Engineer: This site on a T9SS type A sorting domain-containing protein mixes exposed hydrophobic side chains with lysines, across several strands and a loop. How does a nanobody cover the greasy parts while accommodating the charges?

The target sequence is MVAGSFNLSQNFPNPFNPTTNIRFSIPNSALTTLKVYNMVGQEVATLVNGQKEAGVYFVDFDASKLASGVYLYKLQSGSYVETKKMVLVK

The starting nanobody is QVQLQESGGGLVQPGGSLRLSCAASGDISGVVLMGWYRQAPGHQRELVAVKDTDDLSQYTESVKGRFTISRDNARKMVYLQMNSLKPEDTAVYYCNALFDPRYDDDDDFYSYWGQGTQVTVSS

Modelled complex:
């Protein structure tokens, strides 16, 4: 699937227990990170870190070792930056 | 910079109520979450409640149905209404603001904390 724009989608399912999927798209090859942070801004996972071709990506996140609560996930690809929130309910 | 000032703590009997207030000052435009945490002697600081600028709120299980977090964005205030207080709610309560700088190469969030306000539930 070819992406025409940057996008970070809301995770699905949300709320989730303990796994969810995060979809994003990038229209150009770029150094790309997707990181998860807790409610006080500490990084708790890195899901993507590397050069990525243009495309649409689906990334599984397994939070089985994390406590219930709100988490943030942040996509950075080149100069594009977007953050969304997800709710872990165990 | 964001500065946070808590108020409203005190001594209350079991079953009583308190309302905590947190006044935020500075540039709060980047604040994505605000919340209340508490720390009892001999324990780690734990989440009590968190709220975003819209409809998302989350509570720790032990306070659900008893505590309500709310925000007044115009006054830059966040509140914690604590009803049906129990001795196990005794702790220092801290306000927190989570800031997203949204800079191109900056993927860090920054957490601002208040000084804390003591809540004591004792007969």

Analyst: The structures here are modeled, so every effect on binding is a prediction, not a measurement. Numbering runs sequentially along each chain, without an antibody scheme. All mutations are in the binder, and the parent sequence is the best design so far.

Engineer: Is a mutant with Gln58 to Leu, Asp105 to Pro and Asp107 to Lys predicted to bind better or worse than the start?

Analyst: Better, and it becomes the parent sequence. In CDR2, Leu58 keeps glutamine's contact with target Val70 and adds Gly69. In CDR3, Pro105 settles against target Gln76, which aspartate only grazed, while position 107 still just brushes target Lys74. Extra nonpolar contact may help, but no mutation can be credited alone.

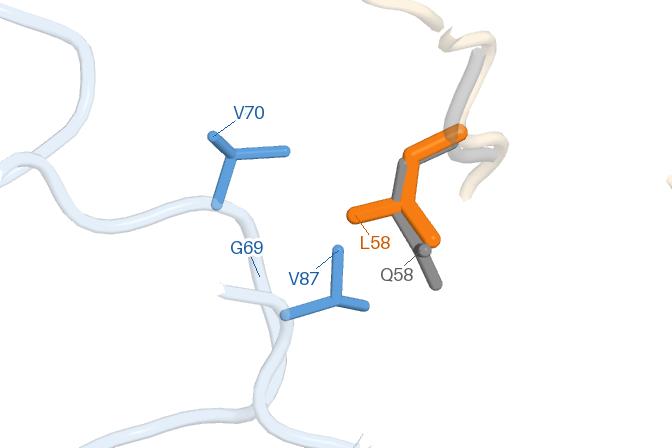
Gln58 to Leu beside target Gly69, Val70 and Val87, with the old side chain gray, the new one orange and target residues blue. Here and below, any dashes link polar atoms that lie close in one sampled model; some don't hold up in repeat predictions, and the text doesn't count them.

Engineer: Would Leu56 to Thr, Leu58 to Phe and Leu98 to Arg make predicted binding worse or better?

Analyst: Far worse, with no reliable pose. In the parent sequence, CDR2's Leu56 covers target Val70, Lys85 and Val87, and CDR3's Leu98 lies against target Met39, Val40 and Leu72. Arginine would bring charge into that greasy patch, a plausible cost.

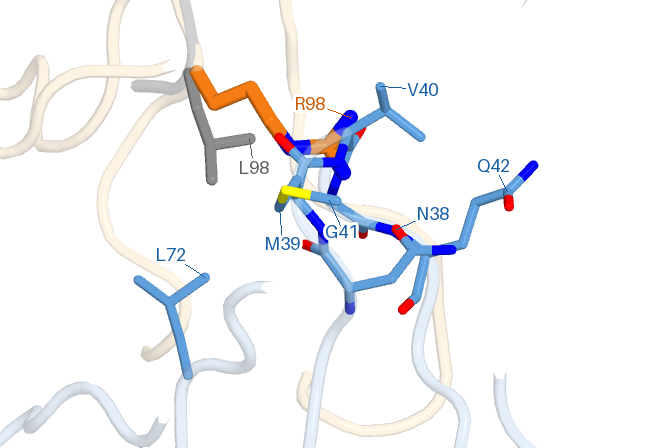
Leu98 to Arg, overlaid on the parent pose, near target Met39, Val40 and Leu72.

Engineer: With Asp52 to Glu, Leu98 to Ile and Pro105 to Thr, is binding expected to be tighter?

Analyst: No, the prediction is far weaker, and the placement is uncertain. Asp52 in CDR2 normally forms a salt bridge with target Lys85. Glutamate keeps the charge but lengthens the reach, while isoleucine moves the branch at 98 nearer the backbone, so geometry may matter.

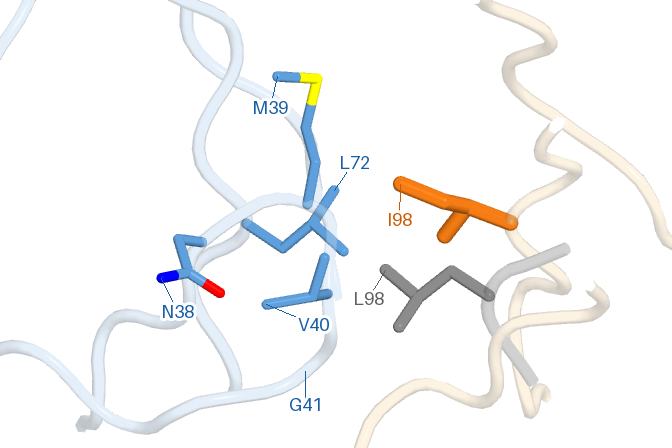
Leu98 to Ile near target Met39, Val40 and Leu72.

Engineer: Compare Leu33 to Ala, Pro105 to Ser and Ser111 to Val with the parent sequence. Which is modeled as binding more tightly?

Analyst: The parent, by far. CDR1's Leu33 rests on target Met39 and Lys85, and CDR3's Ser111 hydrogen-bonds to the backbone of target Val40. Alanine offers less surface and valine lacks a hydroxyl, though without a dependable pose these explanations are tentative.

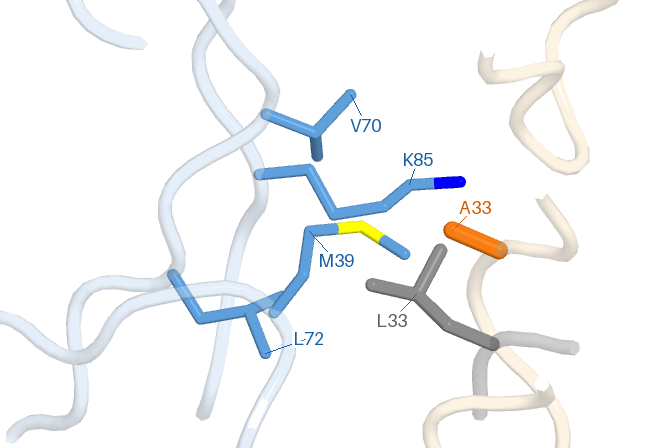
Leu33 to Ala near target Met39, Val70, Leu72 and Lys85.

Engineer: If we make Leu58 to Ile, Asn96 to Pro and Lys107 to Met, do we lose predicted affinity?

Analyst: Yes, it falls sharply, and no clear binding mode emerges. Asn96, at the base of CDR3, only skims target Met39 and Val40, so the old contacts explain little. Proline there might distort the backbone supporting the loop.

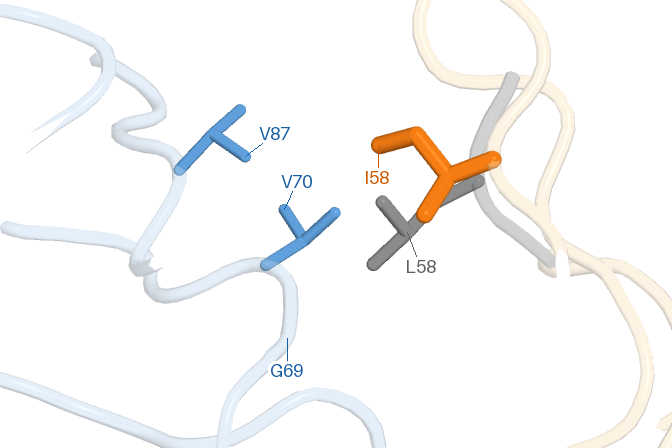
Leu58 to Ile, overlaid on the parent pose, near target Gly69, Val70 and Val87.

Engineer: Should Asp52 to Glu, Leu58 to Ala and Asp104 to Ala bind better or worse in the model?

Analyst: Far worse, with no trustworthy placement. Alanine would shrink the cover over target Gly69 and Val70, and remove Asp104's charge from the fringe of target Lys74. Glu52 appears in another large loss, though again with companions.

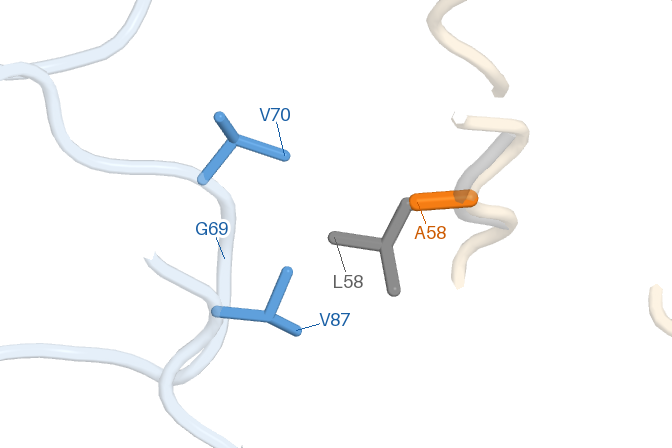
Leu58 to Ala, overlaid on the parent pose, near target Gly69, Val70 and Val87.

Engineer: What about Asp100 to Ser, Arg102 to Lys and Ser111 to Arg: worse or better?

Analyst: Predicted binding is far worse, and the pose is unresolved. In CDR3, Asp100 pairs with target Lys74 and hydrogen-bonds to Thr83, while Arg102 engages the backbone of target Val81 and the charge of Glu82. Serine cannot supply Asp100's salt bridge, which may contribute.

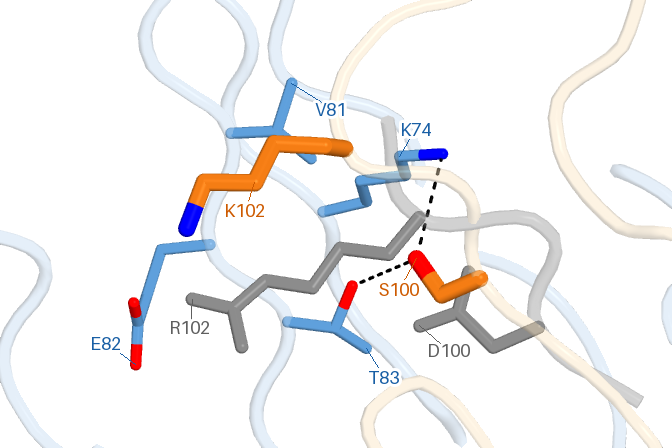
Asp100 to Ser and Arg102 to Lys near target Lys74, Val81, Glu82 and Thr83.

Engineer: Do Leu56 to Arg, Asn96 to Tyr and Asp100 to Leu tighten modeled binding?

Analyst: No, it is far weaker, with no credible arrangement. Arg56 would put positive charge near target Lys85 and its neighboring valines, while Leu100 would deprive target Lys74 of an acidic partner. Both look like chemical mismatches.

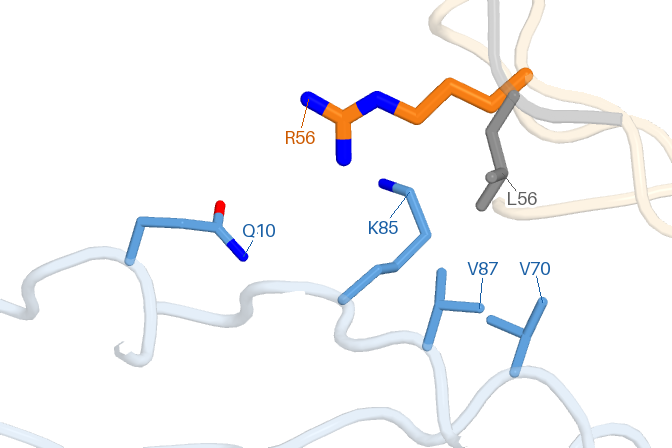
Leu56 to Arg, overlaid on the parent pose, near target Val70, Lys85 and Val87.

Engineer: Which is predicted to bind more tightly, the parent sequence or Arg102 to Lys, Asp108 to Glu and Ser111 to Tyr?

Analyst: The parent, by a wide margin; the mutant's position is unclear. CDR3's Asp108 hydrogen-bonds to target Tyr37 but lies near the like charge of target Glu43. Glutamate retains that charge, and tyrosine may crowd the spot where Ser111 meets target Val40.

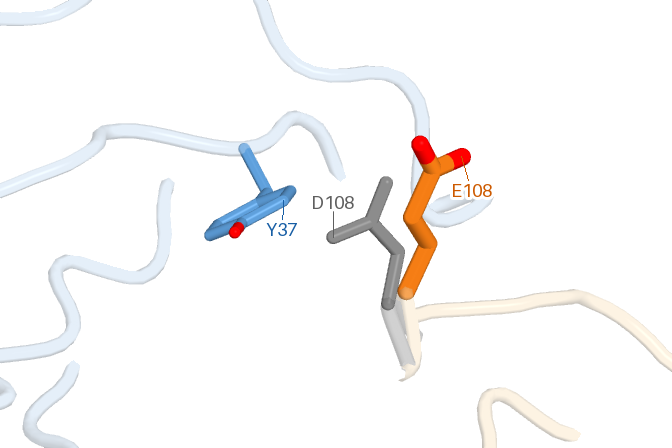
Asp108 to Glu, overlaid on the parent pose, beside target Tyr37.

Engineer: Do Leu58 to Val, Leu98 to Ile and Ser111 to Pro cost us predicted affinity?

Analyst: Yes, a great deal, and the model cannot settle on a pose. Ile98 and Pro111 both alter residues facing the target's Val40 loop. Changed branching and a lost hydroxyl could spoil that fit, although Val58 may contribute too.

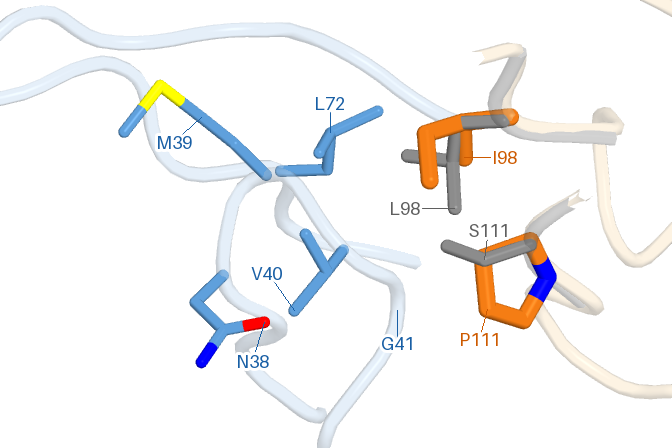
Leu98 to Ile and Ser111 to Pro, overlaid on the parent pose, near target Met39, Val40 and Leu72.

Engineer: Would Leu33 to Phe, Val50 to Lys and Phe109 to Leu bind better or worse?

Analyst: Worse, in the prediction. Phe33 trades target Met39 for Val70, and Lys50 in CDR2 adds a hydrogen bond to that methionine's backbone. In CDR3, Leu109 keeps target Tyr37, Leu72 and Lys74 but loses Thr83. Binder Leu47 and Leu56 also shed hydrophobic contacts, and a new salt bridge from Asp108 to target Lys35 apparently cannot compensate.

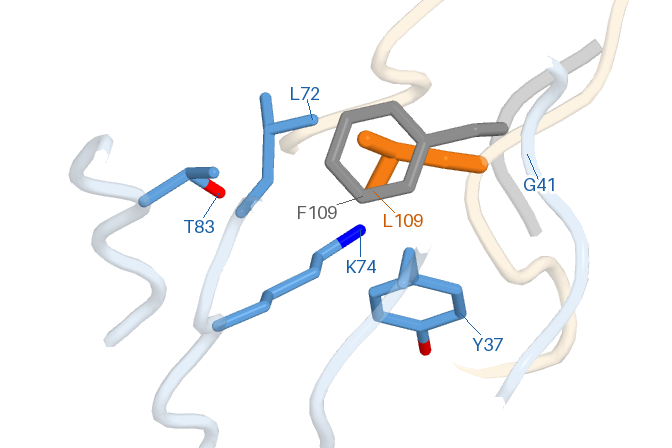
Phe109 to Leu among target Tyr37, Leu72, Lys74 and Thr83.

Engineer: Would Met34 to Val, Pro101 to Arg and Asp108 to Pro worsen or improve computed binding?

Analyst: They improve it, giving a new parent sequence. Pro108 gives up the hydrogen bond to target Tyr37 but lies against both that ring and target Lys74, with a backbone hydrogen bond to the lysine. Removing the acid near target Glu43 may also help. Arg101 only grazes target Lys74, and Val34 has no steady target contact. Nearby, Arg102's backbone gains a bond to that lysine, while Pro105 leaves target Gln76.

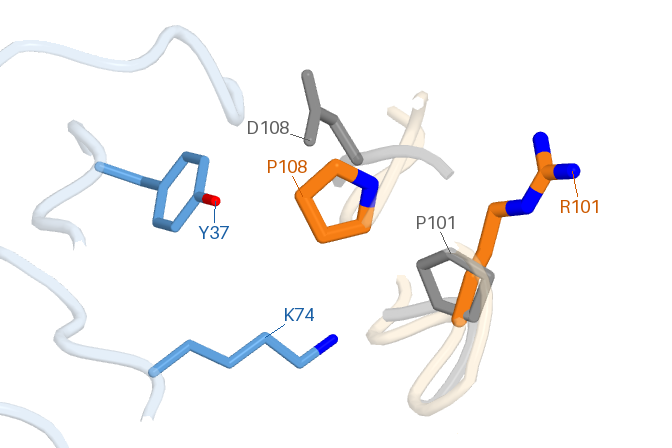
Asp108 to Pro and Pro101 to Arg near target Tyr37 and Lys74.

Engineer: Is Ser57 to Ala, Arg102 to Pro and Tyr110 to Glu expected to bind more tightly than this parent?

Analyst: Yes, the prediction is tighter, so all three carry forward. Pro102 rests on target Val81, replacing arginine's hydrogen bonds to that residue and target Lys74. Positions 57 and 110 make no lasting target contact before or after, and some contacts elsewhere disappear. Proline might stiffen CDR3 usefully, but the contacts do not explain the gain.

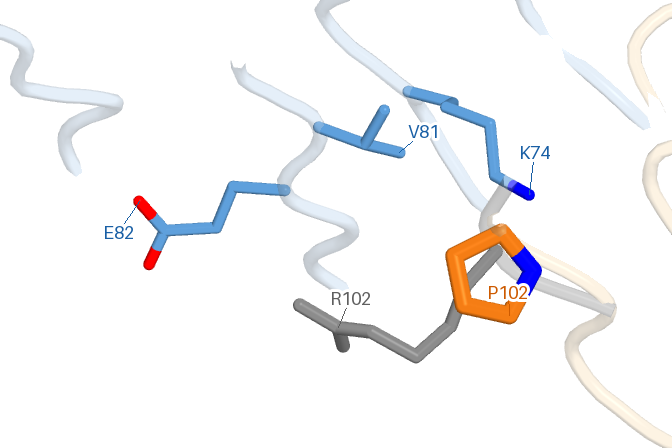
Arg102 to Pro near target Lys74, Val81 and Glu82.

Engineer: Between the parent sequence and Leu56 to Phe, Leu58 to Ile and Phe109 to His, which has the stronger predicted binding?

Analyst: The parent, by far, and the mutant docks ambiguously. Phe109 spans target Tyr37, Leu72, Lys74 and Thr83, where smaller, more polar histidine may fit poorly. The other mutations reshape the cover over target Val70 and Val87.

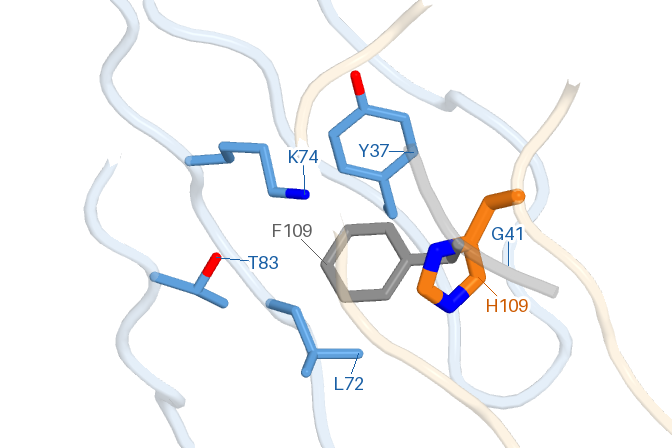
Phe109 to His, overlaid on the parent pose, among target Tyr37, Leu72, Lys74 and Thr83.

Engineer: If we make Gly30 to Asn, Leu58 to Gln and Pro102 to Arg, do we lose affinity?

Analyst: No, predicted affinity is about the same, and the parent sequence stays. Gln58 keeps target Val70 but loses Gly69 and Val87. Arg102 swaps contact with target Val81 for a backbone bond to Lys74, while binder Tyr103 takes up that valine. Asn30 in CDR1 has no steady contact. Neither Leu58 nor Pro102 looks indispensable.

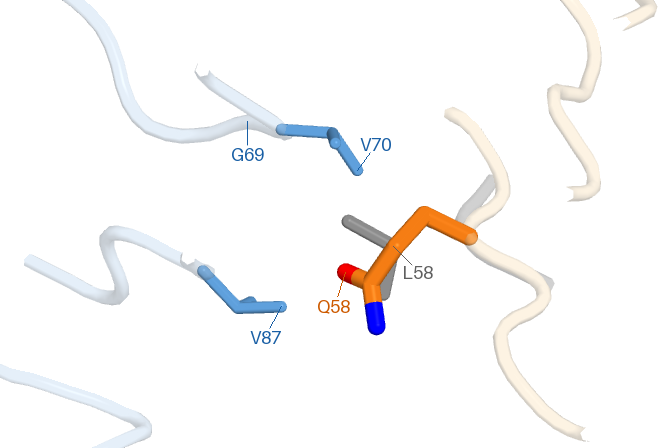
Leu58 to Gln beside target Gly69, Val70 and Val87.

Engineer: Are Leu58 to Gly, Asp100 to Glu and Pro108 to Gly modeled as binding better or worse?

Analyst: Far worse. Gly58 loses its hold on the target. Glu100 keeps the hydrogen bond to target Thr83 but not the salt bridge to Lys74. Gly108 retains its backbone bond to that lysine yet no longer covers it or target Tyr37. Lost packing and charge pairing probably combine.

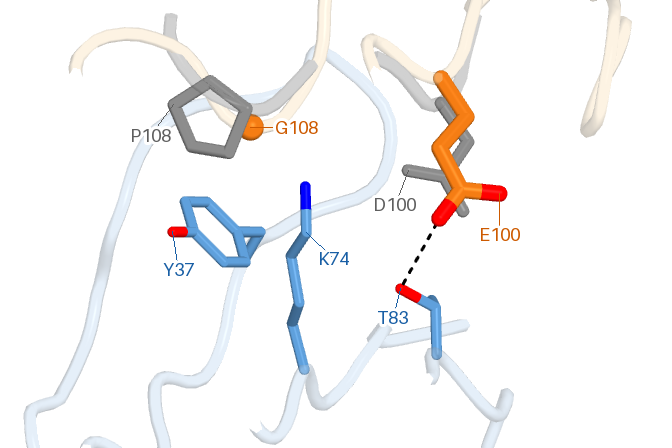
Asp100 to Glu and Pro108 to Gly near target Tyr37, Lys74 and Thr83.

Engineer: Would Leu56 to Thr, Asp100 to Ala and Phe109 to Gln make predicted binding worse or better?

Analyst: Far worse, with no convincing pose. Alanine removes the acid facing target Lys74, glutamine removes the ring over target Tyr37 and Leu72, and threonine offers target Val70 and Val87 less nonpolar surface. Any of these could contribute.

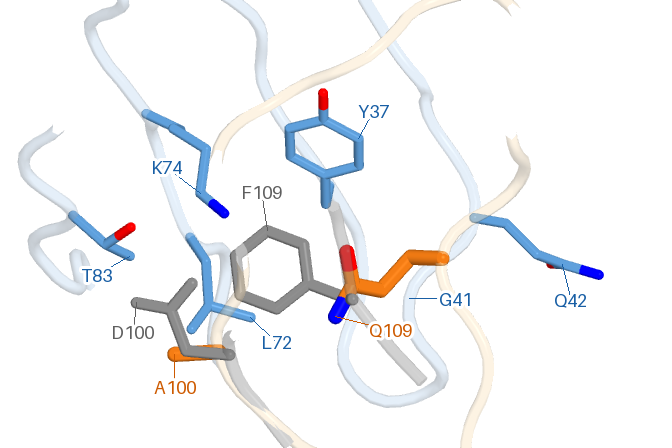
Phe109 to Gln and Asp100 to Ala, overlaid on the parent pose, near target Tyr37, Leu72, Lys74 and Thr83.

Engineer: Do Asp52 to Gln, Pro102 to Val and Pro108 to Gln give tighter computed binding?

Analyst: No, it is far weaker. Gln52 still touches target Lys85 but cannot form the salt bridge, and binder Leu56 slips off target Val70 and Val87. Val102 keeps target Val81, while Gln108 preserves proline's contacts and adds a hydrogen bond to target Lys74. That points toward the CDR2 losses, though removing the prolines could also loosen CDR3.

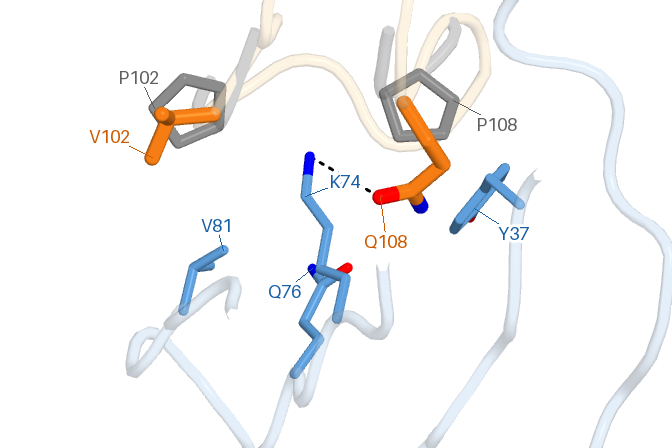
Pro108 to Gln and Pro102 to Val near target Tyr37, Lys74 and Val81.

Engineer: Which design is best overall?

Analyst: The one carrying Val34, Ala57, Leu58, Arg101, Pro102, Pro105, Lys107, Pro108 and Glu110. It is predicted to bind far better than the start, with a confidently modeled interface.

Its sequence is QVQLQESGGGLVQPGGSLRLSCAASGDISGVVLVGWYRQAPGHQRELVAVKDTDDLALYTESVKGRFTISRDNARKMVYLQMNSLKPEDTAVYYCNALFDRPYDPDKPFESYWGQGTQVTVSS

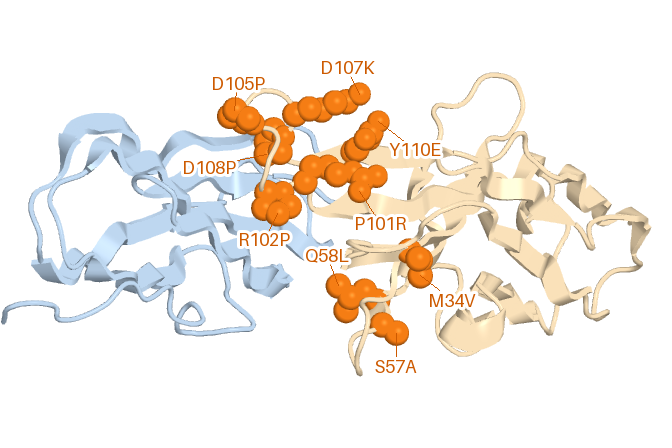
The whole final complex, with the target pale blue, the binder pale orange and side chains that differ from the start as orange spheres.

Engineer: What does this target want from a binder?

Analyst: The predictions favor close hydrophobic cover with precisely placed acids. Binder Leu33, Leu47, Val50 and Leu98 surround target Met39, while the binder's framework Tyr37 and Trp113 join small Ser111 at target Val40. Binder Leu56 and Leu58 cover target Val70 and Val87, though glutamine at 58 appears tolerable. Binder Phe109 supplies a broad ring over target Tyr37 and Leu72, with Pro108 alongside. The short acids Asp52 and Asp100 pair with target Lys85 and Lys74, respectively.

The predictions argue against lengthening or neutralizing those aspartates, adding charge to the hydrophobic patches, shrinking Phe109, or replacing Leu98 or Ser111. Because the mutations always come in groups, these preferences remain inferences about each position.